Biochemist: The starting design is a 63-residue minibinder against BugD, a tripartite tricarboxylate transporter substrate binding protein from Rhodospirillales.

Target: MIARRATLGLPLLLATPALAQGTFPTRPISLLIPFAAGGPTDMIGRLLAEGMSKELGQPVAAENVTGAGGTIAAARVAQARPDGYTLLLHHIGLASAATLYRRLPFDIQRGLAPLGVVSQTGMTLVARPDFPAADAAAYLAQIRQRGDELNLGHSGLGGSNQLCALLLQHAAGKSVTNVVFRGSAPAMTELMAGRLDITCDQATVTAPFLRDNRIRGYAVTTPQRVPGLELPTTAELGIPLTMSAWHGLYAAGGTPPEVQQRLARAIRAALHEERLKTRFAETFTTVATDSEADPAHHAAFLASEIERLRPLILAAGQFAD

Starting binder: MSAEERRLRAELRRLERKRERLEERMAVLHANIKSAEDREELDRVIEEAARAYRRSLRIQRQL

Co-folded model of the target and the binder:
Amino acid sequence: MIARRATLGLPLLLATPALAQGTFPTRPISLLIPFAAGGPTDMIGRLLAEGMSKELGQPVAAENVTGAGGTIAAARVAQARPDGYTLLLHHIGLASAATLYRRLPFDIQRGLAPLGVVSQTGMTLVARPDFPAADAAAYLAQIRQRGDELNLGHSGLGGSNQLCALLLQHAAGKSVTNVVFRGSAPAMTELMAGRLDITCDQATVTAPFLRDNRIRGYAVTTPQRVPGLELPTTAELGIPLTMSAWHGLYAAGGTPPEVQQRLARAIRAALHEERLKTRFAETFTTVATDSEADPAHHAAFLASEIERLRPLILAAGQFAD
Amino acid sequence: MSAEERRLRAELRRLERKRERLEERMAVLHANIKSAEDREELDRVIEEAARAYRRSLRIQRQL
């Protein structure tokens, strides 16, 4: 009889997850990166993983899980155990996915627990080296006049450069021909070769080529100029295109608040490391502040970005599905 | 939905599949480009992808 009622002790043994919360983490953490190795998200993710590993005392292992503009990786995290051992790094493309995909297998805001914004990067309006525009006004005029005779490259729906391309065409009031590549690097190669006319991509990607005059630059899409990048802002030029390729970390929705806070502290510790700060500065990436690298801030920011982008995406009229 | 609308939507799906195949081909070419002939093939594939996209846009404007 007592041995059978020891099965009533199974709930107490199953309550050992509460002890595991007090000792989180006790094993390696997976960090999913939804884009190709070698890109800006990959660079940010691996620097964060290194710094978070040191703070947490457990490996944070980055892996690339590509596809569907990052929604494959996001869905995997949303469907993972809500225990903090499976994380997503994603950019503004997660916010745009709420509208670009009319059918997702998970709810972005309920299925993911924001842990903190980690970085901000401006997008750059750029063109092939011999593009016949002297300034941003002429750049837009080329788009308006030539339309689908111009080839614009990007990395497909859900990429930050795709979102920028969509917003640029909306701001110009004219569609161009979009050509999709597997990542920023091949699109940049074809821009320099002249097979693409224009693109809009992160300053992280474009700045080295701008410095070497291998491409032409016209504007940056941030409210303020980016130090070291000699481009006017779209705001200064009266172009209605404001965008940052911000990045944030997510756990599965339902992850306990104390686990979220432990992870947020690890994120902030990683963002304070001099190696990370140096690498971000070299790539025109702004390190998030401690107040931005916070679950509540990130949740509000994500919601605000979804609402801001929705009418712009709907006006453009192109959906992933 | 009209028969014309069904035909146009079927053509959009066909063009989408075509663009996906061309994207995969471009990725292979970018990873393995070794010759002038490879470069010329990449140029042709990019142009074909651009044409497929423009056809998709024209069809979408009709719907």

How does it sit?

Structural biologist: Two helices lie against the target. On the first, E23, M26 and A27 meet the target's V180, V179 and R182, respectively, while H30 reaches its F181, P186 and E190. The second runs from the target's E190 and R195 to its S175. All structures and binding effects here are computed, not measured. This design is our first template, the best so far, to which edits are made.

Biochemist: Does the mutant with L42T, D43L, A50H and Y53K at least match the template?

Structural biologist: No, it is predicted to fall far short, with no reliable placement. D43L removes a salt bridge to the target's R195, and Y53K removes a ring lying against its T177 and N178. Either loss could matter.

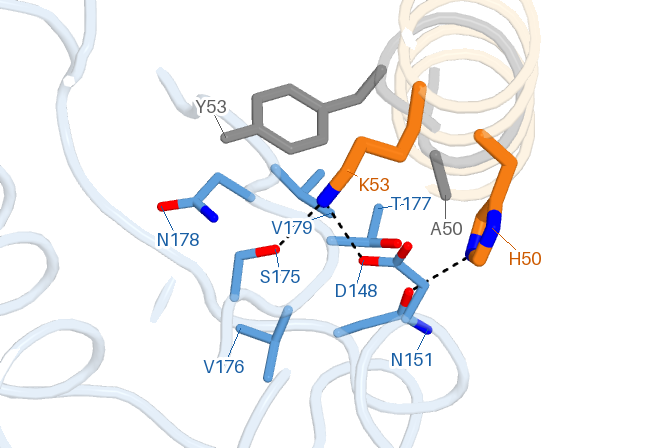
Y53K and A50H near the target's T177, N178 and V179, with old side chains gray, new ones orange and target residues blue. Here and below, any dashes link polar atoms that lie close in one sampled model; the text counts only contacts that most of the models share.

Biochemist: Do E24M, R39H, Y53K and R61F cost affinity?

Structural biologist: Yes, predicted affinity drops sharply, and the binding position is uncertain. R39 pairs with the target's E190, which a shorter, mostly neutral histidine probably cannot do as well. Y53's ring goes too.

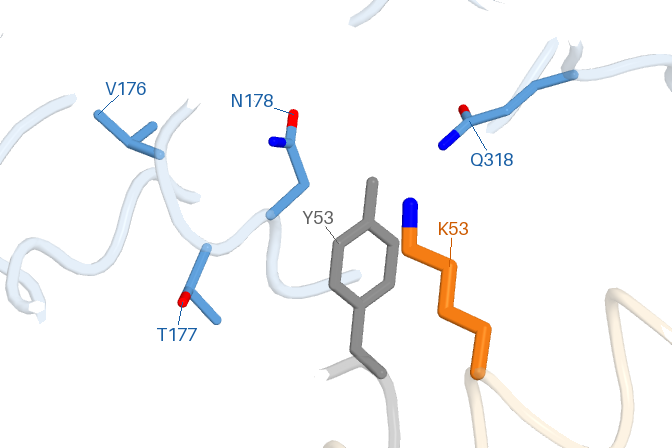
Y53K beside the target's T177 and N178.

Biochemist: Would E24R, H30R, E47R and Y53W make the complex more or less stable?

Structural biologist: Much less stable, by prediction, with no clear arrangement. H30 fits against the target's F181 and P186 and hydrogen-bonds to its E190. Arginine may be too long there, though any of these edits could contribute.

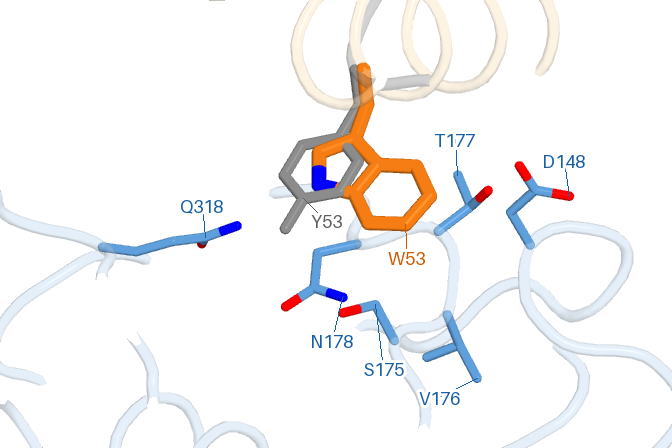
Y53W overlaid on the template's pose, near the target's T177 and N178.

Biochemist: Is the E24Y, H30F mutant better, worse or the same?

Structural biologist: Far worse in the predictions, which cannot place it securely. E24 only grazes the target's R182. Phenylalanine keeps a ring at position 30 but cannot hydrogen-bond to the target's E190, a plausible cost.

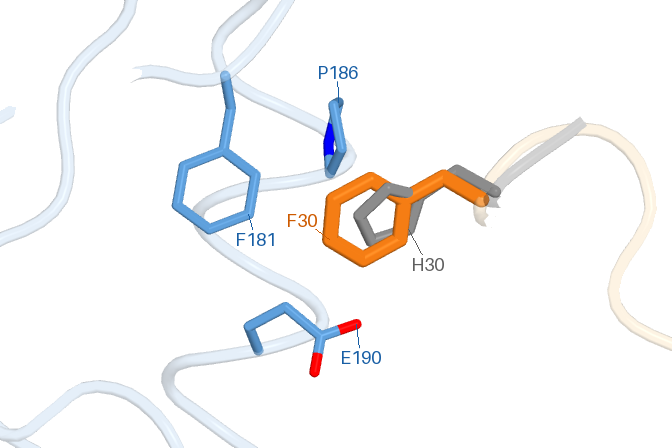
H30F overlaid on the template's pose, near the target's F181, P186 and E190.

Biochemist: How does predicted affinity change with I46Q and A50S?

Structural biologist: It falls steeply, leaving no dependable pose. I46 rests on the target's F181 and E190, and A50 brushes its V179. Polar replacements probably suit this partly greasy surface poorly.

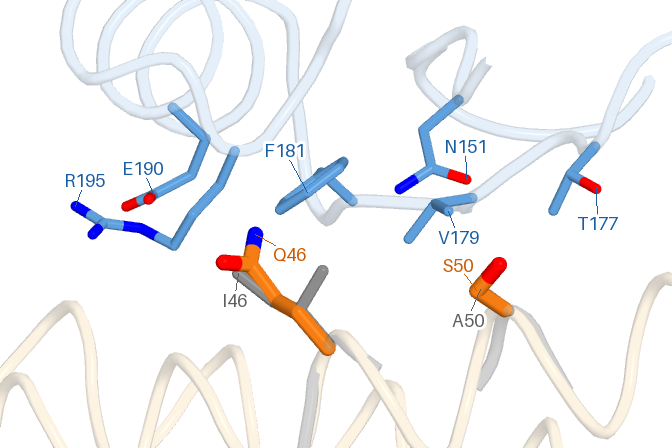
I46Q and A50S overlaid on the template's pose, near the target's V179 and F181.

Biochemist: With E24K and R39F, is the binder at least as good as the template?

Structural biologist: No, it is predicted to be far weaker, and its placement is unresolved. R39F gives up the salt bridge to the target's E190, while K24 might repel its R182.

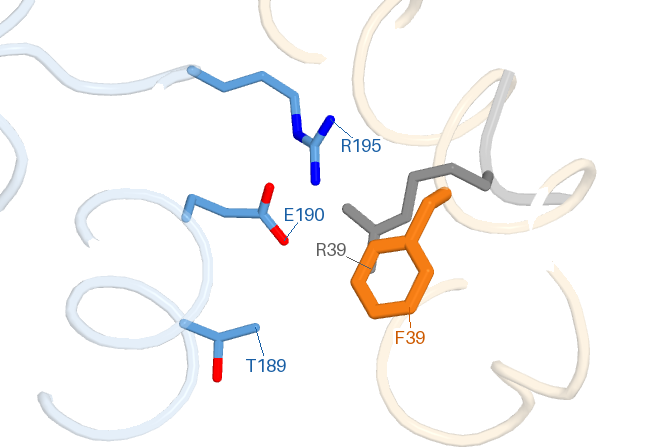
R39F overlaid on the template's pose, near the target's E190 and R195.

Biochemist: Is affinity lost with E23S, R39H, I46F and Y53L?

Structural biologist: Yes, a large loss is predicted. The original side chains touch the target's V180, E190, F181 and T177, so much of the interface changes at once. Without a trustworthy pose, the cause stays open.

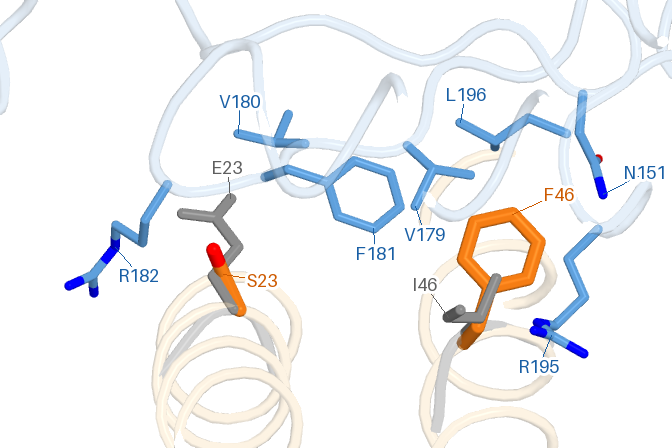
I46F and E23S overlaid on the template's pose, near the target's V180 and F181.

Biochemist: Would E16K, R39K, L42N and R61D stabilize or destabilize the complex?

Structural biologist: They are expected to destabilize it greatly, with no settled orientation. E16, L42 and R61 make little or no contact. Lysine keeps R39's charge, so arginine's reach toward the target's E190 may matter, but that edit isn't isolated.

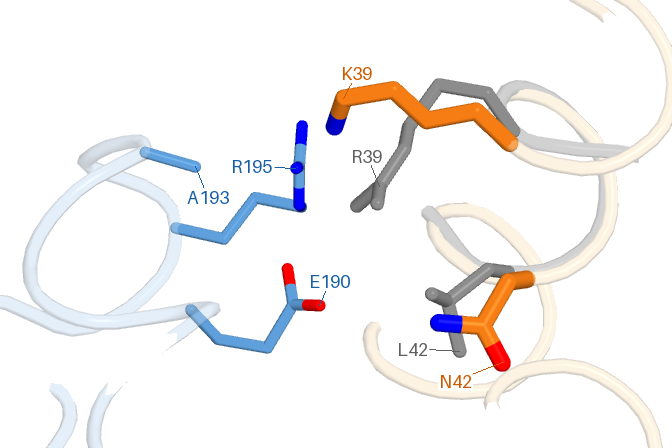
R39K and L42N overlaid on the template's pose, near the target's E190 and R195.

Biochemist: How does the E23D, R39L, I46F, R54F mutant compare?

Structural biologist: Its modelled binding is far worse, its position unclear. Hydrophobic residues replace arginines beside the target's acidic E190 and D148, and F46 may crowd its F181.

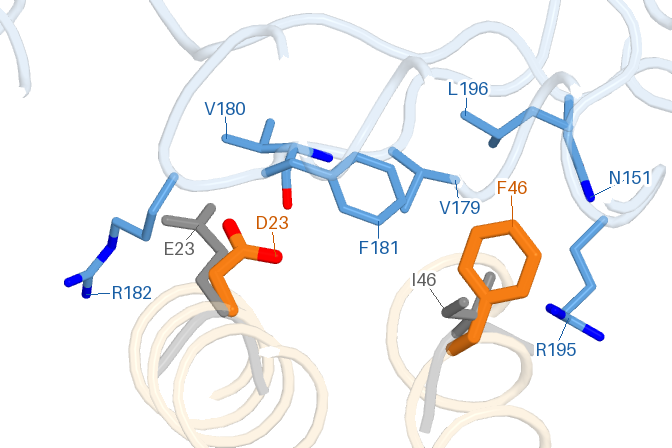
I46F and E23D overlaid on the template's pose, near the target's V180 and F181.

Biochemist: Describe the effect of M26W and I46V.

Structural biologist: Predicted affinity plunges, and no convincing complex emerges. M26 lies on the target's V179, and I46 on its F181. Both stay hydrophobic, but one grows and one shrinks, suggesting that shape matters here.

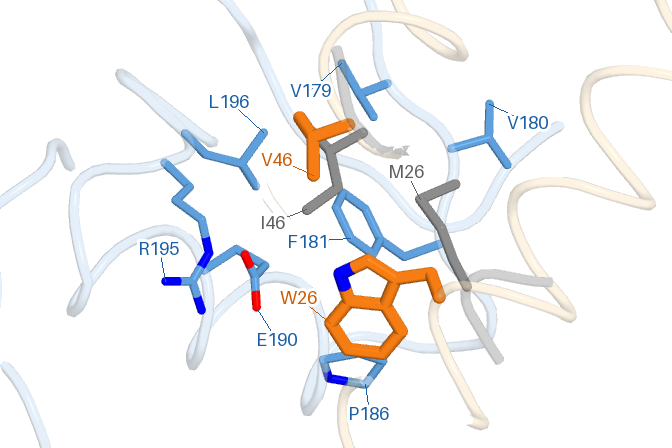
M26W and I46V beside the target's V179 and F181.

Biochemist: Does the E24D, M26I, Y53F, L57Y mutant reach the template's level?

Structural biologist: No, it is predicted to fall well below, with no firm placement. The edits add branching by the target's V179, remove a hydroxyl near its N178 and add bulk by its S175. Their effects can't be separated.

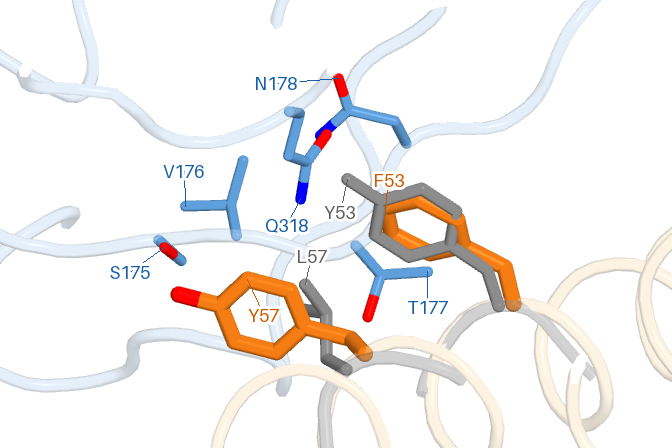
Y53F and L57Y overlaid on the template's pose, near the target's S175 and N178.

Biochemist: Does the E16Y, Q60R mutant lose affinity?

Structural biologist: No, it gains a great deal of predicted affinity and becomes the template, carrying both edits forward. Position 16 has no steady contact before or after. Q60 skims the target's Q318, and the longer R60 also brushes its G317. Such light contacts don't explain so large a gain.

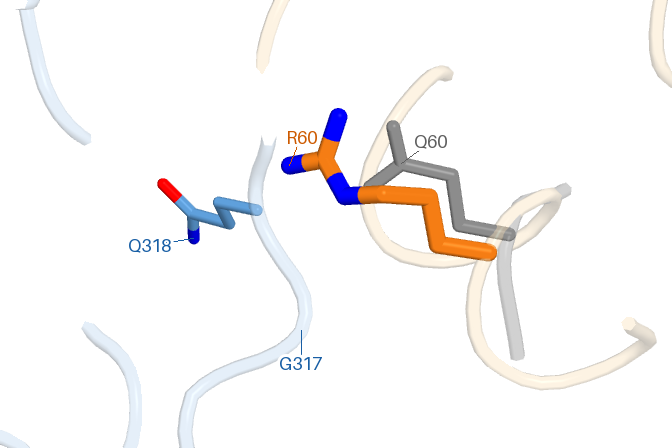
Q60R beside the target's G317 and Q318.

Biochemist: Would Y16H, E23A, E24D and H30Q make that complex more or less stable?

Structural biologist: More stable, by prediction, so all four enter the template. Q30 keeps histidine's contacts with the target's F181 and P186 and the hydrogen bond to its E190, adding one to the P186 backbone. A23 still meets the target's V180, D24 retains the template's salt bridge to its R182, and H16 makes no lasting contact.

Elsewhere, E20 gains a salt bridge and a backbone hydrogen bond with the target's R182, and M26 reaches its F181. Glutamine's flexible amide plausibly helps, but no single edit can take the credit.

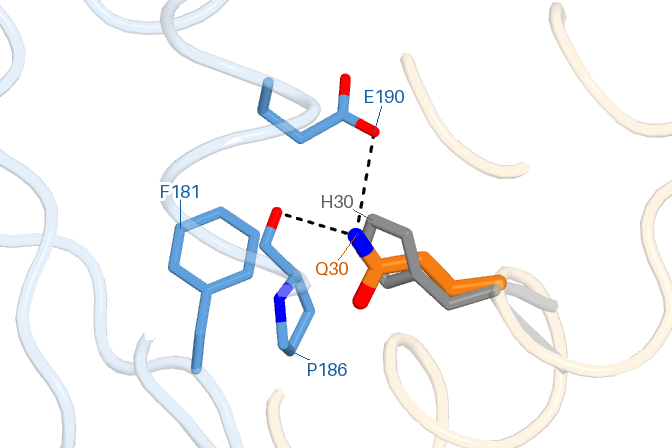
H30Q beside the target's F181, P186 and E190.

Biochemist: Is the E20I, Q30M, A50V, R54Q mutant better, worse or the same?

Structural biologist: Far worse in modelled binding, with no credible pose. Isoleucine cannot keep E20's salt bridge to the target's R182, and methionine cannot donate Q30's hydrogen bonds. Both losses may contribute.

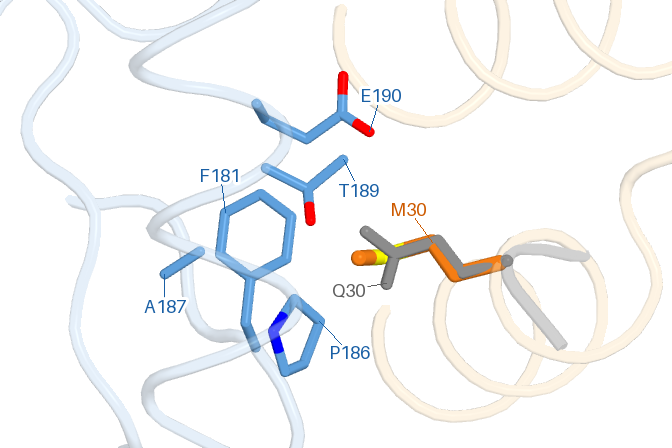
Q30M overlaid on the template's pose, near the target's P186 and E190.

Biochemist: What do H16Y and V45T do to predicted affinity?

Structural biologist: It holds about steady, and the template stays unchanged. Neither position touches the target consistently, before or after, which probably explains the tolerance.

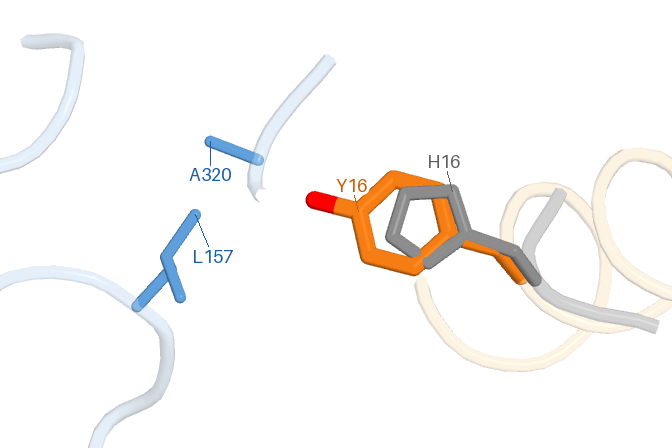
H16Y with the target's L157 and A320.

Biochemist: Does the D24N, R39Q, I46L, R54A mutant at least equal the template?

Structural biologist: No, it is predicted to fall far short and cannot be positioned reliably. Neutral amides replace the charged partners of the target's R182 and E190, a likely penalty. The side chains facing its F181 and D148 change too.

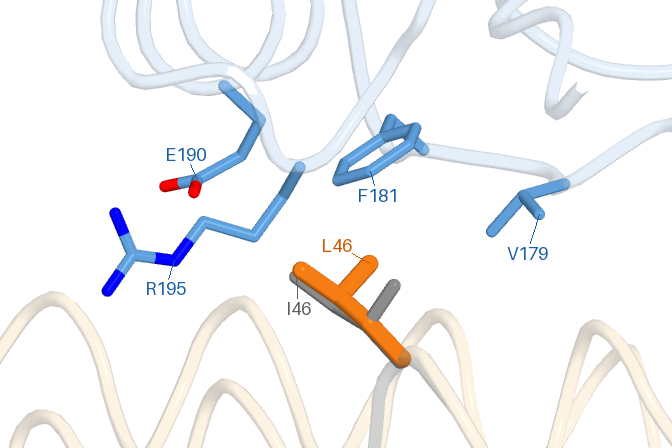
I46L overlaid on the template's pose, near the target's F181, E190 and R195.

Biochemist: Do A23T, Q30R, A50S and R54E lower affinity?

Structural biologist: Yes, computed affinity drops heavily, and the pose is doubtful. Arginine may not fit Q30's place by the target's P186, and E54 could repel its D148.

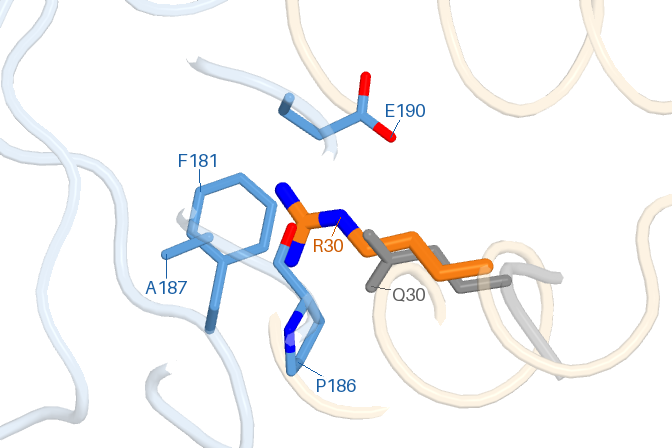
Q30R overlaid on the template's pose, near the target's F181, P186 and E190.

Biochemist: Which design comes out best?

Structural biologist: The one carrying E16H, E23A, E24D, H30Q and Q60R relative to the start. It is predicted to bind far better, with a confidently modelled interface.

Its sequence: MSAEERRLRAELRRLHRKRERLADRMAVLQANIKSAEDREELDRVIEEAARAYRRSLRIRRQL

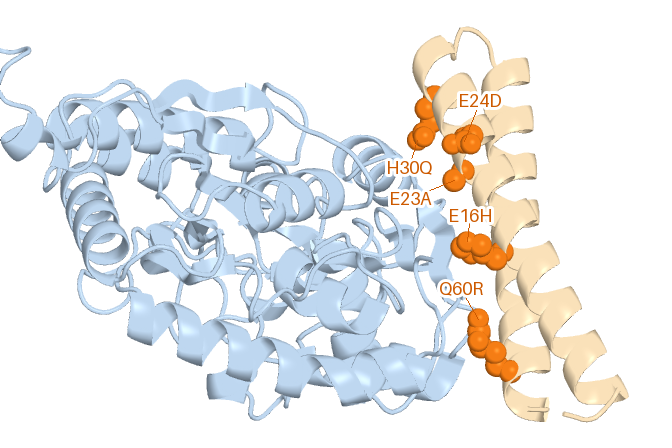
The final complex, with the target pale blue, the binder pale orange and side chains that differ from the start as orange spheres.

Biochemist: What does this target want from a binder?

Structural biologist: The predictions favor a hydrophobic center, M26 and I46, over the target's V179 and F181, with small A23 sufficient beside its V180. Around that they favor polar partners: acids at 20 and 24 for the target's R182, glutamine at 30 for its P186 backbone and E190, R39 for its E190, and D43 for its R195. Y53, R54 and L57 cover the area around the target's T177, and in the final model R60 hydrogen-bonds to its G317 backbone.

Positions 16 and 45 appear more tolerant. The predictions disfavor mutants that replace R39, I46 or Y53, even conservatively, or put arginine or a hydrophobic residue at 30. Since every mutant combines edits, these individual preferences remain inferences.